# Nanobody variants against a bacterial cupin domain-containing protein

Target, a cupin domain-containing protein from bacteria: MESFVVKRNACSHHEIFPGVHIYTAAGEAMMLSLVEFDPGAVVESHSHPHEQVGLLLEGELTFTIGDHQETVQPGDMWRIPGGVVHSAVAGDQPVKALDVFHPIREDYL

Starting nanobody (VHH), numbered sequentially along the chain: QVQLQESGGGLVQAGGSLRLSCAVSGITFIKYNMYWYRQAPGKQRELVAIIGRRGRIEYADSAKGRFTISRDNTKNTVYLQMDNLKPEDTAVYYCNAQRLVRDYWGQGTQVTVSS

The two are predicted to dock like this:
């Protein structure tokens, strides 16, 4: 029986871009990805079929989603449909964000 | 050098079947999620099916019940079995491999379904 609670040190960890770290755990249908950005770090432009929603926990993050660009503050949320190209740039302070994916991105485990 | 090579496309009458293959080289195949997409003339490319590195499968609504994705990790190959084909399935079908920041595409194979 797998644990219902996934402790921080049991999460899967990847550095997906320089200075961008993800810590992930998944249930059956949904995946949480805690994202930590060093100041100024960049998630380069990309897309995936997985729907992505999320919220900013700390710092400041500027998203480009399709042709729309917006800077988000802690408490702000995003929703990115599958297939939509997006990128993100951290401000001059460390950033923490939480993403949720459906379906599970198995390469993030 | 990474290569994704699709094959198995062609002309088929409505109601028929085709099996697409995508042979992959130049990557550690078992670490990648594999995808089939298609693009009809004048339309945006759309997802058809996903098979994840751990075997989780998802289908677009248009493919459910008619198409079956599978992978053979010993042959570094992903397949799309397409049954009960309809003229609406006419498109170029693309194989895609994705792992973290790595994203590779095949050149596509034409599937044409005549009425």
């Amino acid at each position: 029986m797998e644990s219902f609670v996934v402790k921080r040190n049991a999460c899967s960890h990847h550095e997906i871009f320089p200075g961008v770290h993800i810590y992930t755990a998944a249930g059956e249908a949904m995946m949480l990805s805690l994202v930590e950005f060093d100041p100024g770090a960049v998630v380069e432009s990309h897309s995936h079929p997985h729907e992505q929603v999320g919220l900013l926990l700390e710092g400041e993050l500027t998203f480009t989603i399709g042709d729309h660009q917006e800077t988000v503050q802690p408490g702000d949320m995003w929703r990115i449909p599958g297939g939509v190209v997006h990128s993100a740039v951290a401000g001059d302070q460390p950033v923490k964000a939480l993403d949720v994916f459906h379906p599970i991105r198995e390469d993030y485990l | 050098q990474v290569q994704l090579q699709e094959s198995g496309g062609g002309l088929v009458q409505a109601g028929g079947s085709l099996r697409l293959s995508c042979a992959v080289s130049g990557i550690t195949f078992i670490k990648y999620n594999m995808y089939w997409y298609r693009q009809a003339p004048g339309k945006q490319r759309e997802l058809v099916a996903i098979i994840g590195r751990r075997g989780r499968i998802e289908y677009a609504d248009s493919a459910k019940g008619r198409f079956t994705i599978s992978r053979d990790n010993t042959k570094n190959t992903v397949y799309l079995q397409m049954d009960n084909l309809k003229p609406e399935d006419t498109a170029v079908y693309y194989c895609n491999a994705q792992r973290l920041v790595r994203d590779y595409w095949g050149q596509g194979t034409q599937v044409t379904v005549s009425s």

All structures and binding effects described here come from computation, and none has been measured.

## Round 1: E58Y

E58Y makes the modelled interaction much weaker. The binder's Glu58, in CDR2, rests against target Pro103. Aromatic rings often pair well with proline, yet this variant has no reliable docked structure, and the original contact does not explain why.

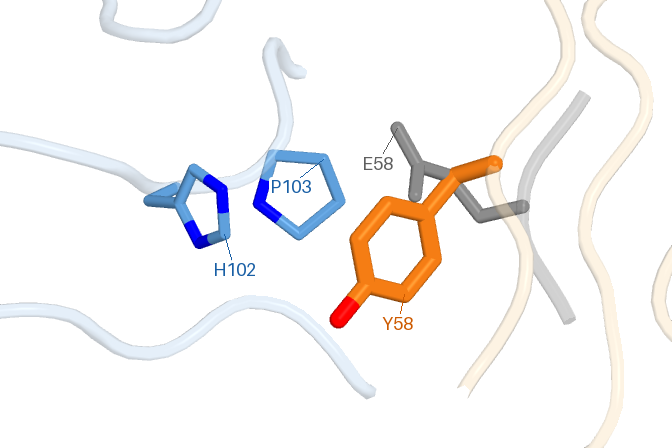
E58Y near target His102 and Pro103, with the old side chain in gray, the new one in orange and target residues in blue. Here and below, any dashes link polar atoms that lie close in one sampled model; the text counts only contacts that most of the models share.

## Round 2: G52K+R53N

This CDR2 pair scores far below the starting design. Binder Gly52 only grazes target Glu106, while Arg53 lies against it and hydrogen-bonds to it through the binder backbone. The variant cannot be placed with confidence. Lysine may crowd the loop, but the two changes cannot be separated.

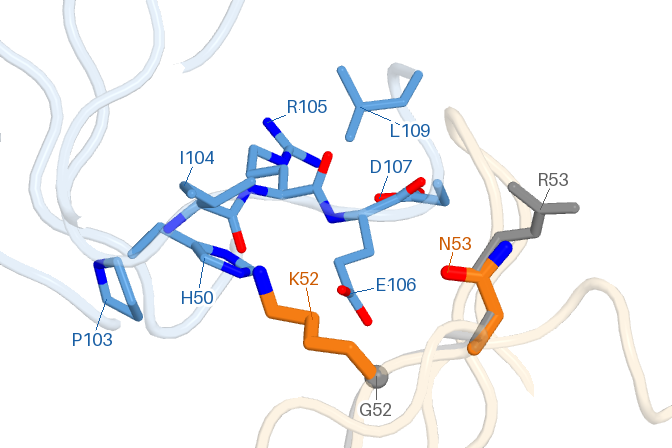
G52K+R53N overlaid on the earlier pose, near target His50, Pro103 to Asp107 and Leu109.

## Round 3: Q98P+R99S

Changing these CDR3 neighbours is expected to hurt considerably. Binder Gln98 hydrogen-bonds to the backbone of target Ser47, and Arg99 brushes target Asp107. No dependable complex emerges. Proline cannot supply glutamine's bond and restricts the loop, though serine may also contribute.

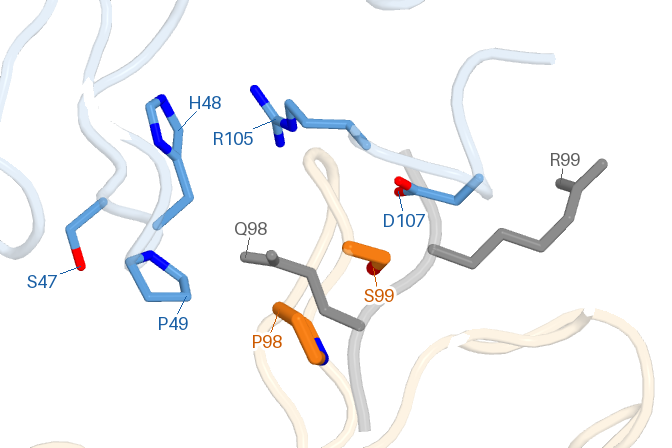
Q98P+R99S overlaid on the earlier pose, near target Ser47, His48, Pro49, Arg105 and Asp107.

## Round 4: R99Y

With R99Y alone, the modelled interaction gets stronger. The binder's arginine hardly reached target Asp107 despite their opposite charges, whereas tyrosine settles against it, as binder Arg53 now does too. A broad ring seems more useful here than a poorly engaged charge. This variant becomes the working design.

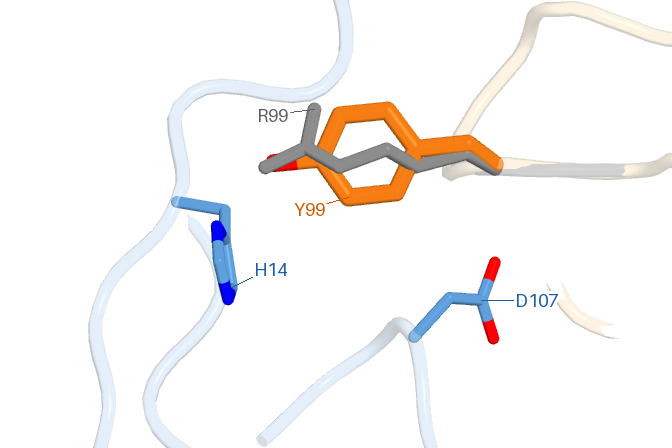
R99Y beside target His14 and Asp107.

## Round 5: V101T

V101T scores about level with the working design. Valine and threonine at this CDR3 position both contact target Ile16 and Phe17. Their similar shapes probably let the hydrophobic patch tolerate a hydroxyl group. Val101 stays.

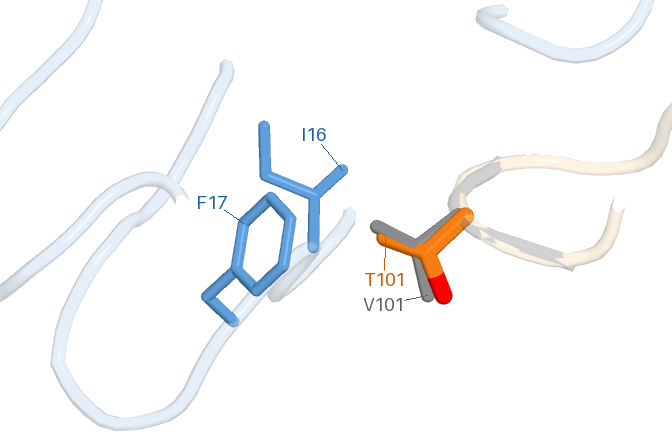
V101T beside target Ile16 and Phe17.

## Round 6: N33L

In CDR1, N33L weakens the modelled interaction sharply. Binder Asn33 sits against target Asp107 and hydrogen-bonds to it. Leucine is of similar size but has no polar group, which may be why the variant's placement becomes uncertain.

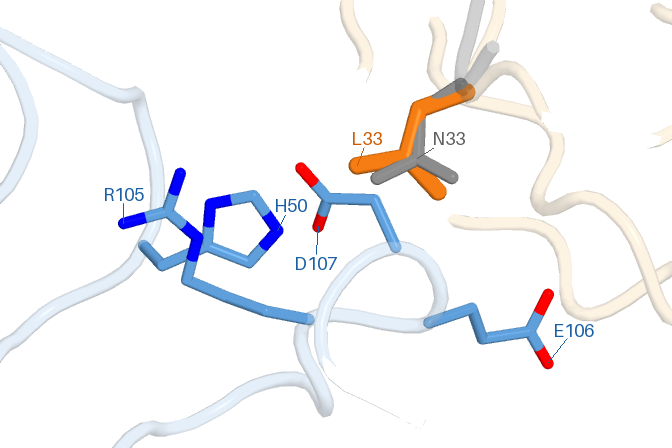
N33L near target His50, Arg105, Glu106 and Asp107.

## Round 7: L100D

A large predicted loss follows L100D. The binder's Leu100, in CDR3, nestles against target His14 and Tyr108, while its backbone bonds to target Asp107. The aspartate variant has no convincing docked arrangement, plausibly because it trades nonpolar packing for a negative charge near another acid.

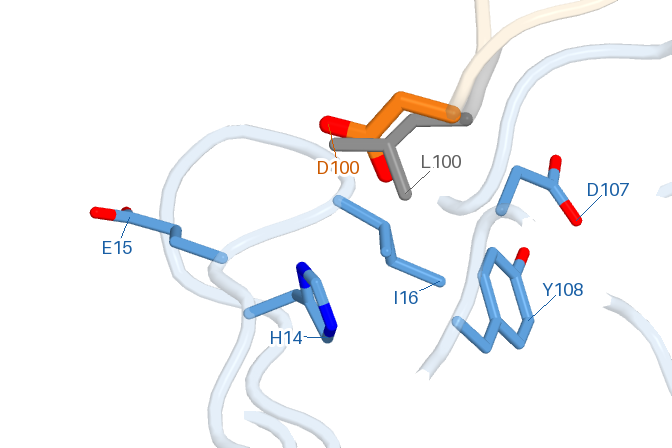
L100D near target His14, Glu15, Ile16, Asp107 and Tyr108.

## Round 8: R56A+L100F

Together, R56A and L100F score far below the working design. In CDR2, Ala56 retains its contacts with target Glu106 but loses arginine's hydrogen bond to the target Glu28 backbone and its packing against target Ile104. Binder Phe100 keeps leucine's partners and also presses against target Asp107. The shortened reach at 56 is a plausible cause, but the larger ring may share responsibility.

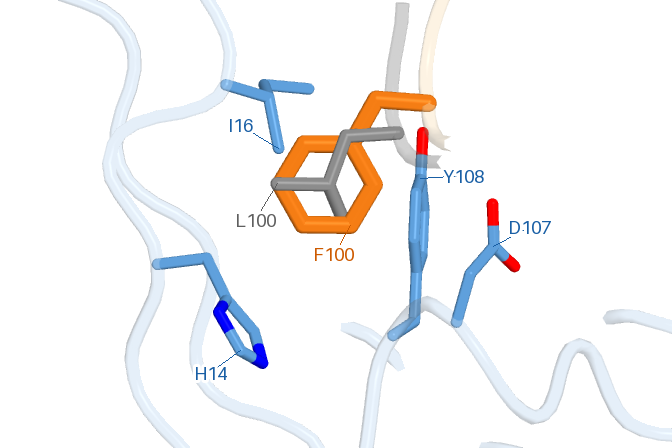
L100F among target His14, Ile16, Asp107 and Tyr108.

## Round 9: R54H+V101M

R54H+V101M leaves the modelled interaction essentially unchanged. In CDR2, His54 keeps the backbone bond and packing with target Glu106 but no longer touches target Leu109. Binder Met101 covers target Ile16 and Phe17 as valine did. Both positions look tolerant, although opposing effects could cancel. Neither change is kept.

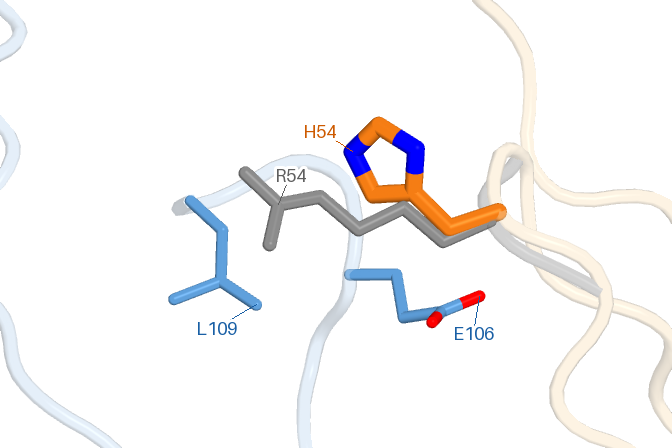
R54H beside target Glu106 and Leu109.

## Round 10: N33Y

Tyrosine at binder position 33 is expected to hurt greatly. It replaces the asparagine that bonds to target Asp107, and the resulting complex is too uncertain to interpret. Taken with N33L, this suggests that the site needs a side chain that is both compact and polar.

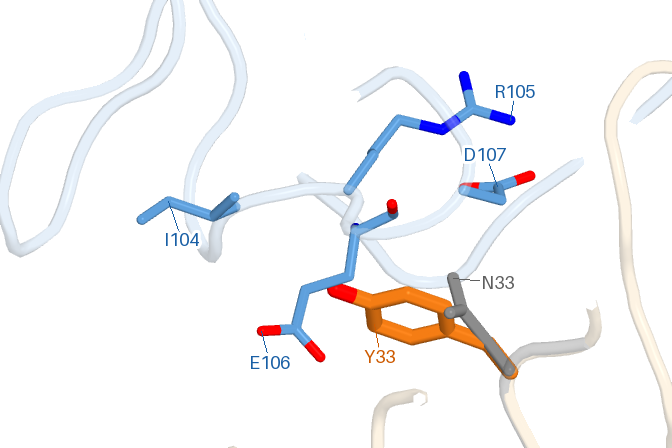
N33Y overlaid on the earlier pose, near target Ile104, Arg105, Glu106 and Asp107.

## Round 11: Y99V

The modelled interaction gets much weaker with Y99V. The CDR3 ring that leaned on target Asp107 is gone, and no binding mode is well supported. Since arginine was tolerated with little contact, lost packing may not be the whole story: short, β-branched valine could also disturb the loop.

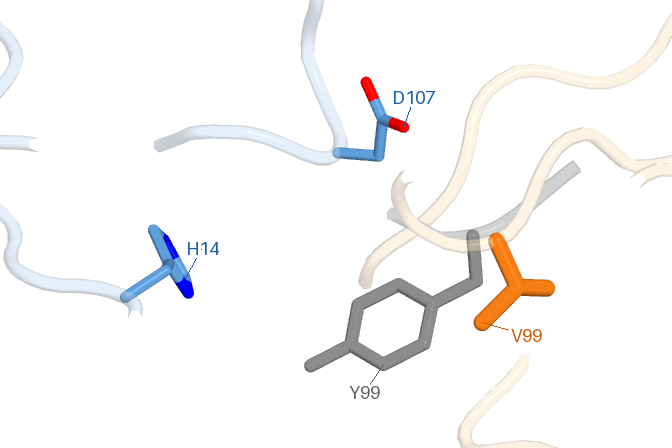
Y99V near target His14 and Asp107.

## Round 12: R54L

R54L is expected to help. Like arginine, binder Leu54 lies against target Glu106 and Leu109 and bonds to Glu106 through its backbone. Neighbouring Arg53 gives up packing on target Asp107 and gains a bond to the Glu106 backbone. Leucine may suit the nonpolar Leu109, although its unchanged partners leave the cause unclear. Leu54 enters the working design.

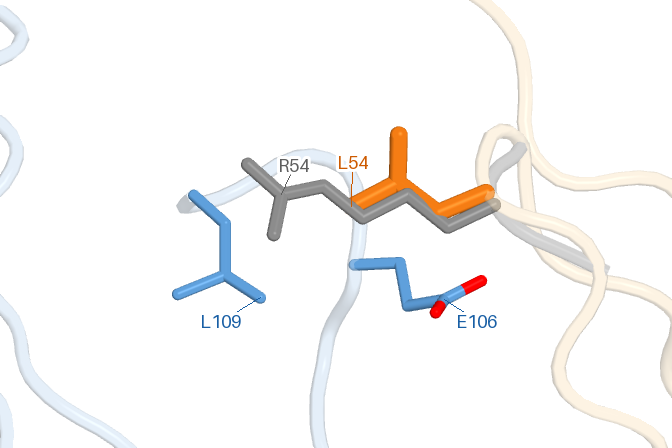
R54L beside target Glu106 and Leu109.

## Round 13: R53S+L54R

This pair, which restores Arg54, scores above the working design. Binder Ser53 keeps arginine's hydrogen bonds to target Glu106, but loses the packing there and a bond to the target Leu109 backbone. Arg54 has the same partners as leucine, and binder Ile50 picks up contact with target Pro49.

The variant differs from the round 4 design only by R53S and also scores above it, so serine accounts for that gain. A small hydroxyl side chain may make the useful bond with less crowding. Both changes are carried forward.

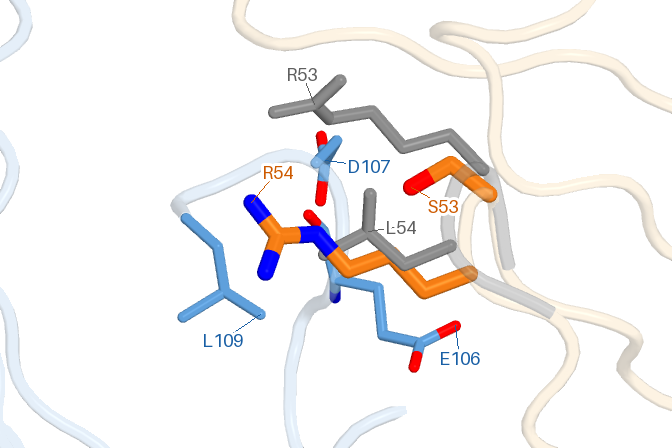
R53S+L54R near target Glu106, Asp107 and Leu109.

## Round 14: G55K+E58I

With G55K+E58I in CDR2, the modelled interaction gets weaker. Lys55 preserves the backbone bond to target Glu106, and Ile58 still meets target Pro103, but binder Asn33 loses a bond to the target Asp107 backbone. Replacing glycine may strain the turn, though neither change is tested alone.

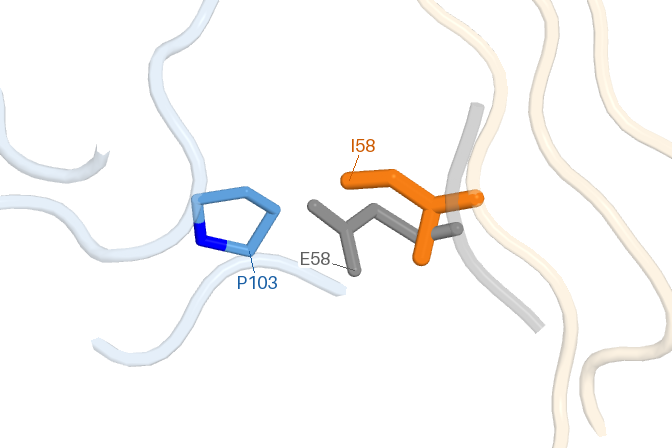
E58I beside target Pro103.

## Round 15: Y35V

Y35V scores far below the working design. Valine at this CDR1 position still touches target Pro49, but the surroundings rearrange. Binder Leu47 leaves Pro49, and binder Asn33 and Ser53 lose bonds to the backbone of target Asp107 and Glu106, respectively. New packing by binder Ile50 and Gln98 does not compensate. The tyrosine ring probably helps seat the whole nanobody.

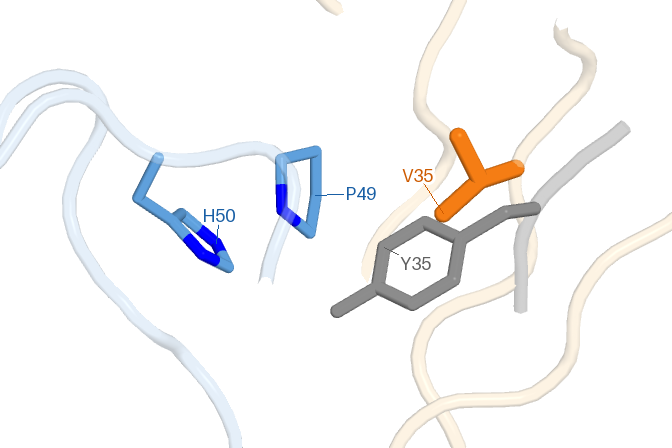
Y35V beside target Pro49 and His50.

## Round 16: Y35G+L100F

The combination Y35G+L100F is expected to hurt severely. Glycine removes the binder ring that covers target Pro49, while phenylalanine enlarges the residue facing target His14 and Tyr108. No trustworthy structure results. The loss agrees with Y35V, but L100F again appears only in a pair, so its own effect is unknown.

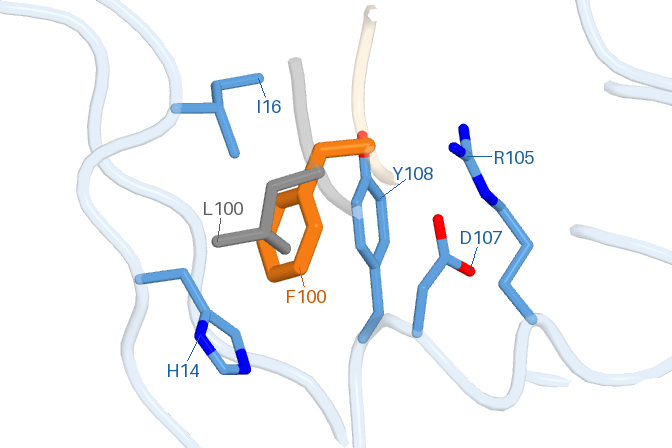
L100F near target His14, Ile16, Arg105, Asp107 and Tyr108.

## Round 17: R56T

On its own, R56T weakens the modelled interaction. In the working design, binder Arg56 forms a salt bridge with target Glu28 and bonds to its backbone. Threonine keeps the backbone bond to target Glu106 and adds a side-chain bond there, but cannot reach Glu28. Binder Asn33 and Ser53 also lose hydrogen bonds. As with alanine, arginine's length and charge appear to be missed.

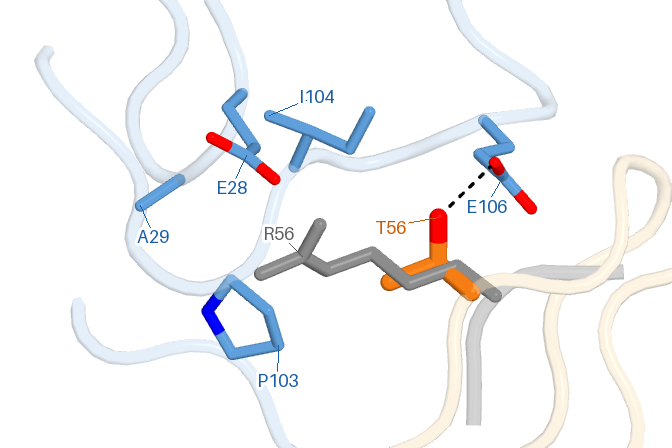
R56T near target Glu28, Ala29, Pro103, Ile104 and Glu106.

## Round 18: Q98H

Q98H makes the modelled interaction far weaker. Histidine bonds to target Arg105 instead of the target Ser47 backbone. Meanwhile, binder Leu100 loses contact with target His14, and binder Asn33 loses its bond to the target Asp107 backbone. The rigid ring may shift CDR3 at the expense of these contacts.

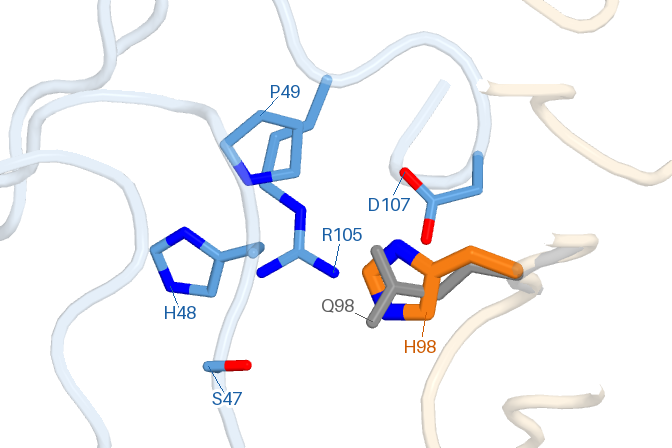
Q98H near target Ser47, His48, Pro49, Arg105 and Asp107.

## Round 19: N33D+E58Y

N33D+E58Y scores above the working design. Binder Asp33 loses asparagine's bond to the target Asp107 side chain, but bonds to the backbone of both Glu106 and Asp107 and lies against them. A carboxylate is a good acceptor for backbone NH groups, which may offset its closeness to these two acids. Binder Tyr58 contacts target Pro103, as glutamate did.

Elsewhere, binder Ile50 leaves target Pro49, and binder Ser53 and Gln98 lose their bonds to the target backbone. E58Y alone was strongly unfavorable in the starting design, so its effect may depend on context, and neither change can be credited separately. Both are kept.

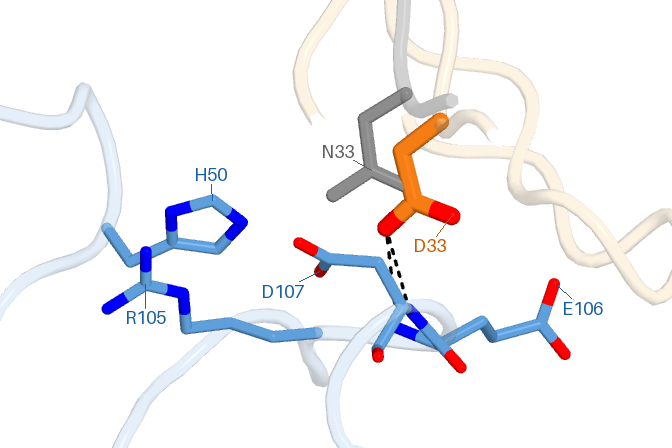
N33D near target His50, Arg105, Glu106 and Asp107.

## The resulting design

The best design overall carries N33D+R53S+E58Y+R99Y. It scores far above the starting nanobody, and its interface is predicted with confidence.

Final sequence: QVQLQESGGGLVQAGGSLRLSCAVSGITFIKYDMYWYRQAPGKQRELVAIIGSRGRIYYADSAKGRFTISRDNTKNTVYLQMDNLKPEDTAVYYCNAQYLVRDYWGQGTQVTVSS

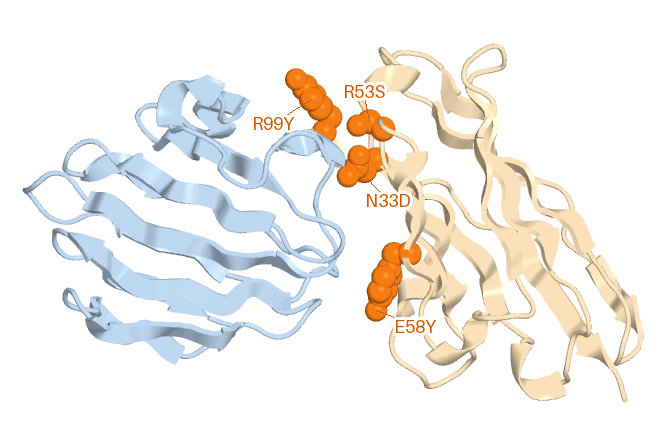
The whole final complex, with the target in pale blue, the binder in pale orange and side chains that differ from the start as orange spheres.

## What the predictions favor against this target

The interface centres on target Glu106 and Asp107. The backbone of binder residues 53 to 56 bonds to Glu106, and that of Leu100 bonds to Asp107. Around this core, the predictions favor a compact polar residue at binder position 33 (asparagine, or aspartate alongside Tyr58), serine over arginine at 53, and tyrosine at 99. Positive charge is not automatically useful near these acids, but the long Arg56 is favored for reaching target Glu28.

On the flanks, the predictions favor binder Tyr35 over target Pro49 and His50, Leu100 against target His14 and Tyr108, and glutamine at 98, even though its bond to target Ser47 is absent from the final model. Binder positions 54 and 101 allow more variety, and tyrosine at 58 is supported only in the final combination.

The changes to avoid are leucine or tyrosine at 33, short side chains at 35 or 56, histidine at 98, valine at 99 and aspartate at 100. Replacing Gly52 or Gly55, or introducing Pro98 or Phe100, also calls for caution, although each was disfavored only as part of a pair.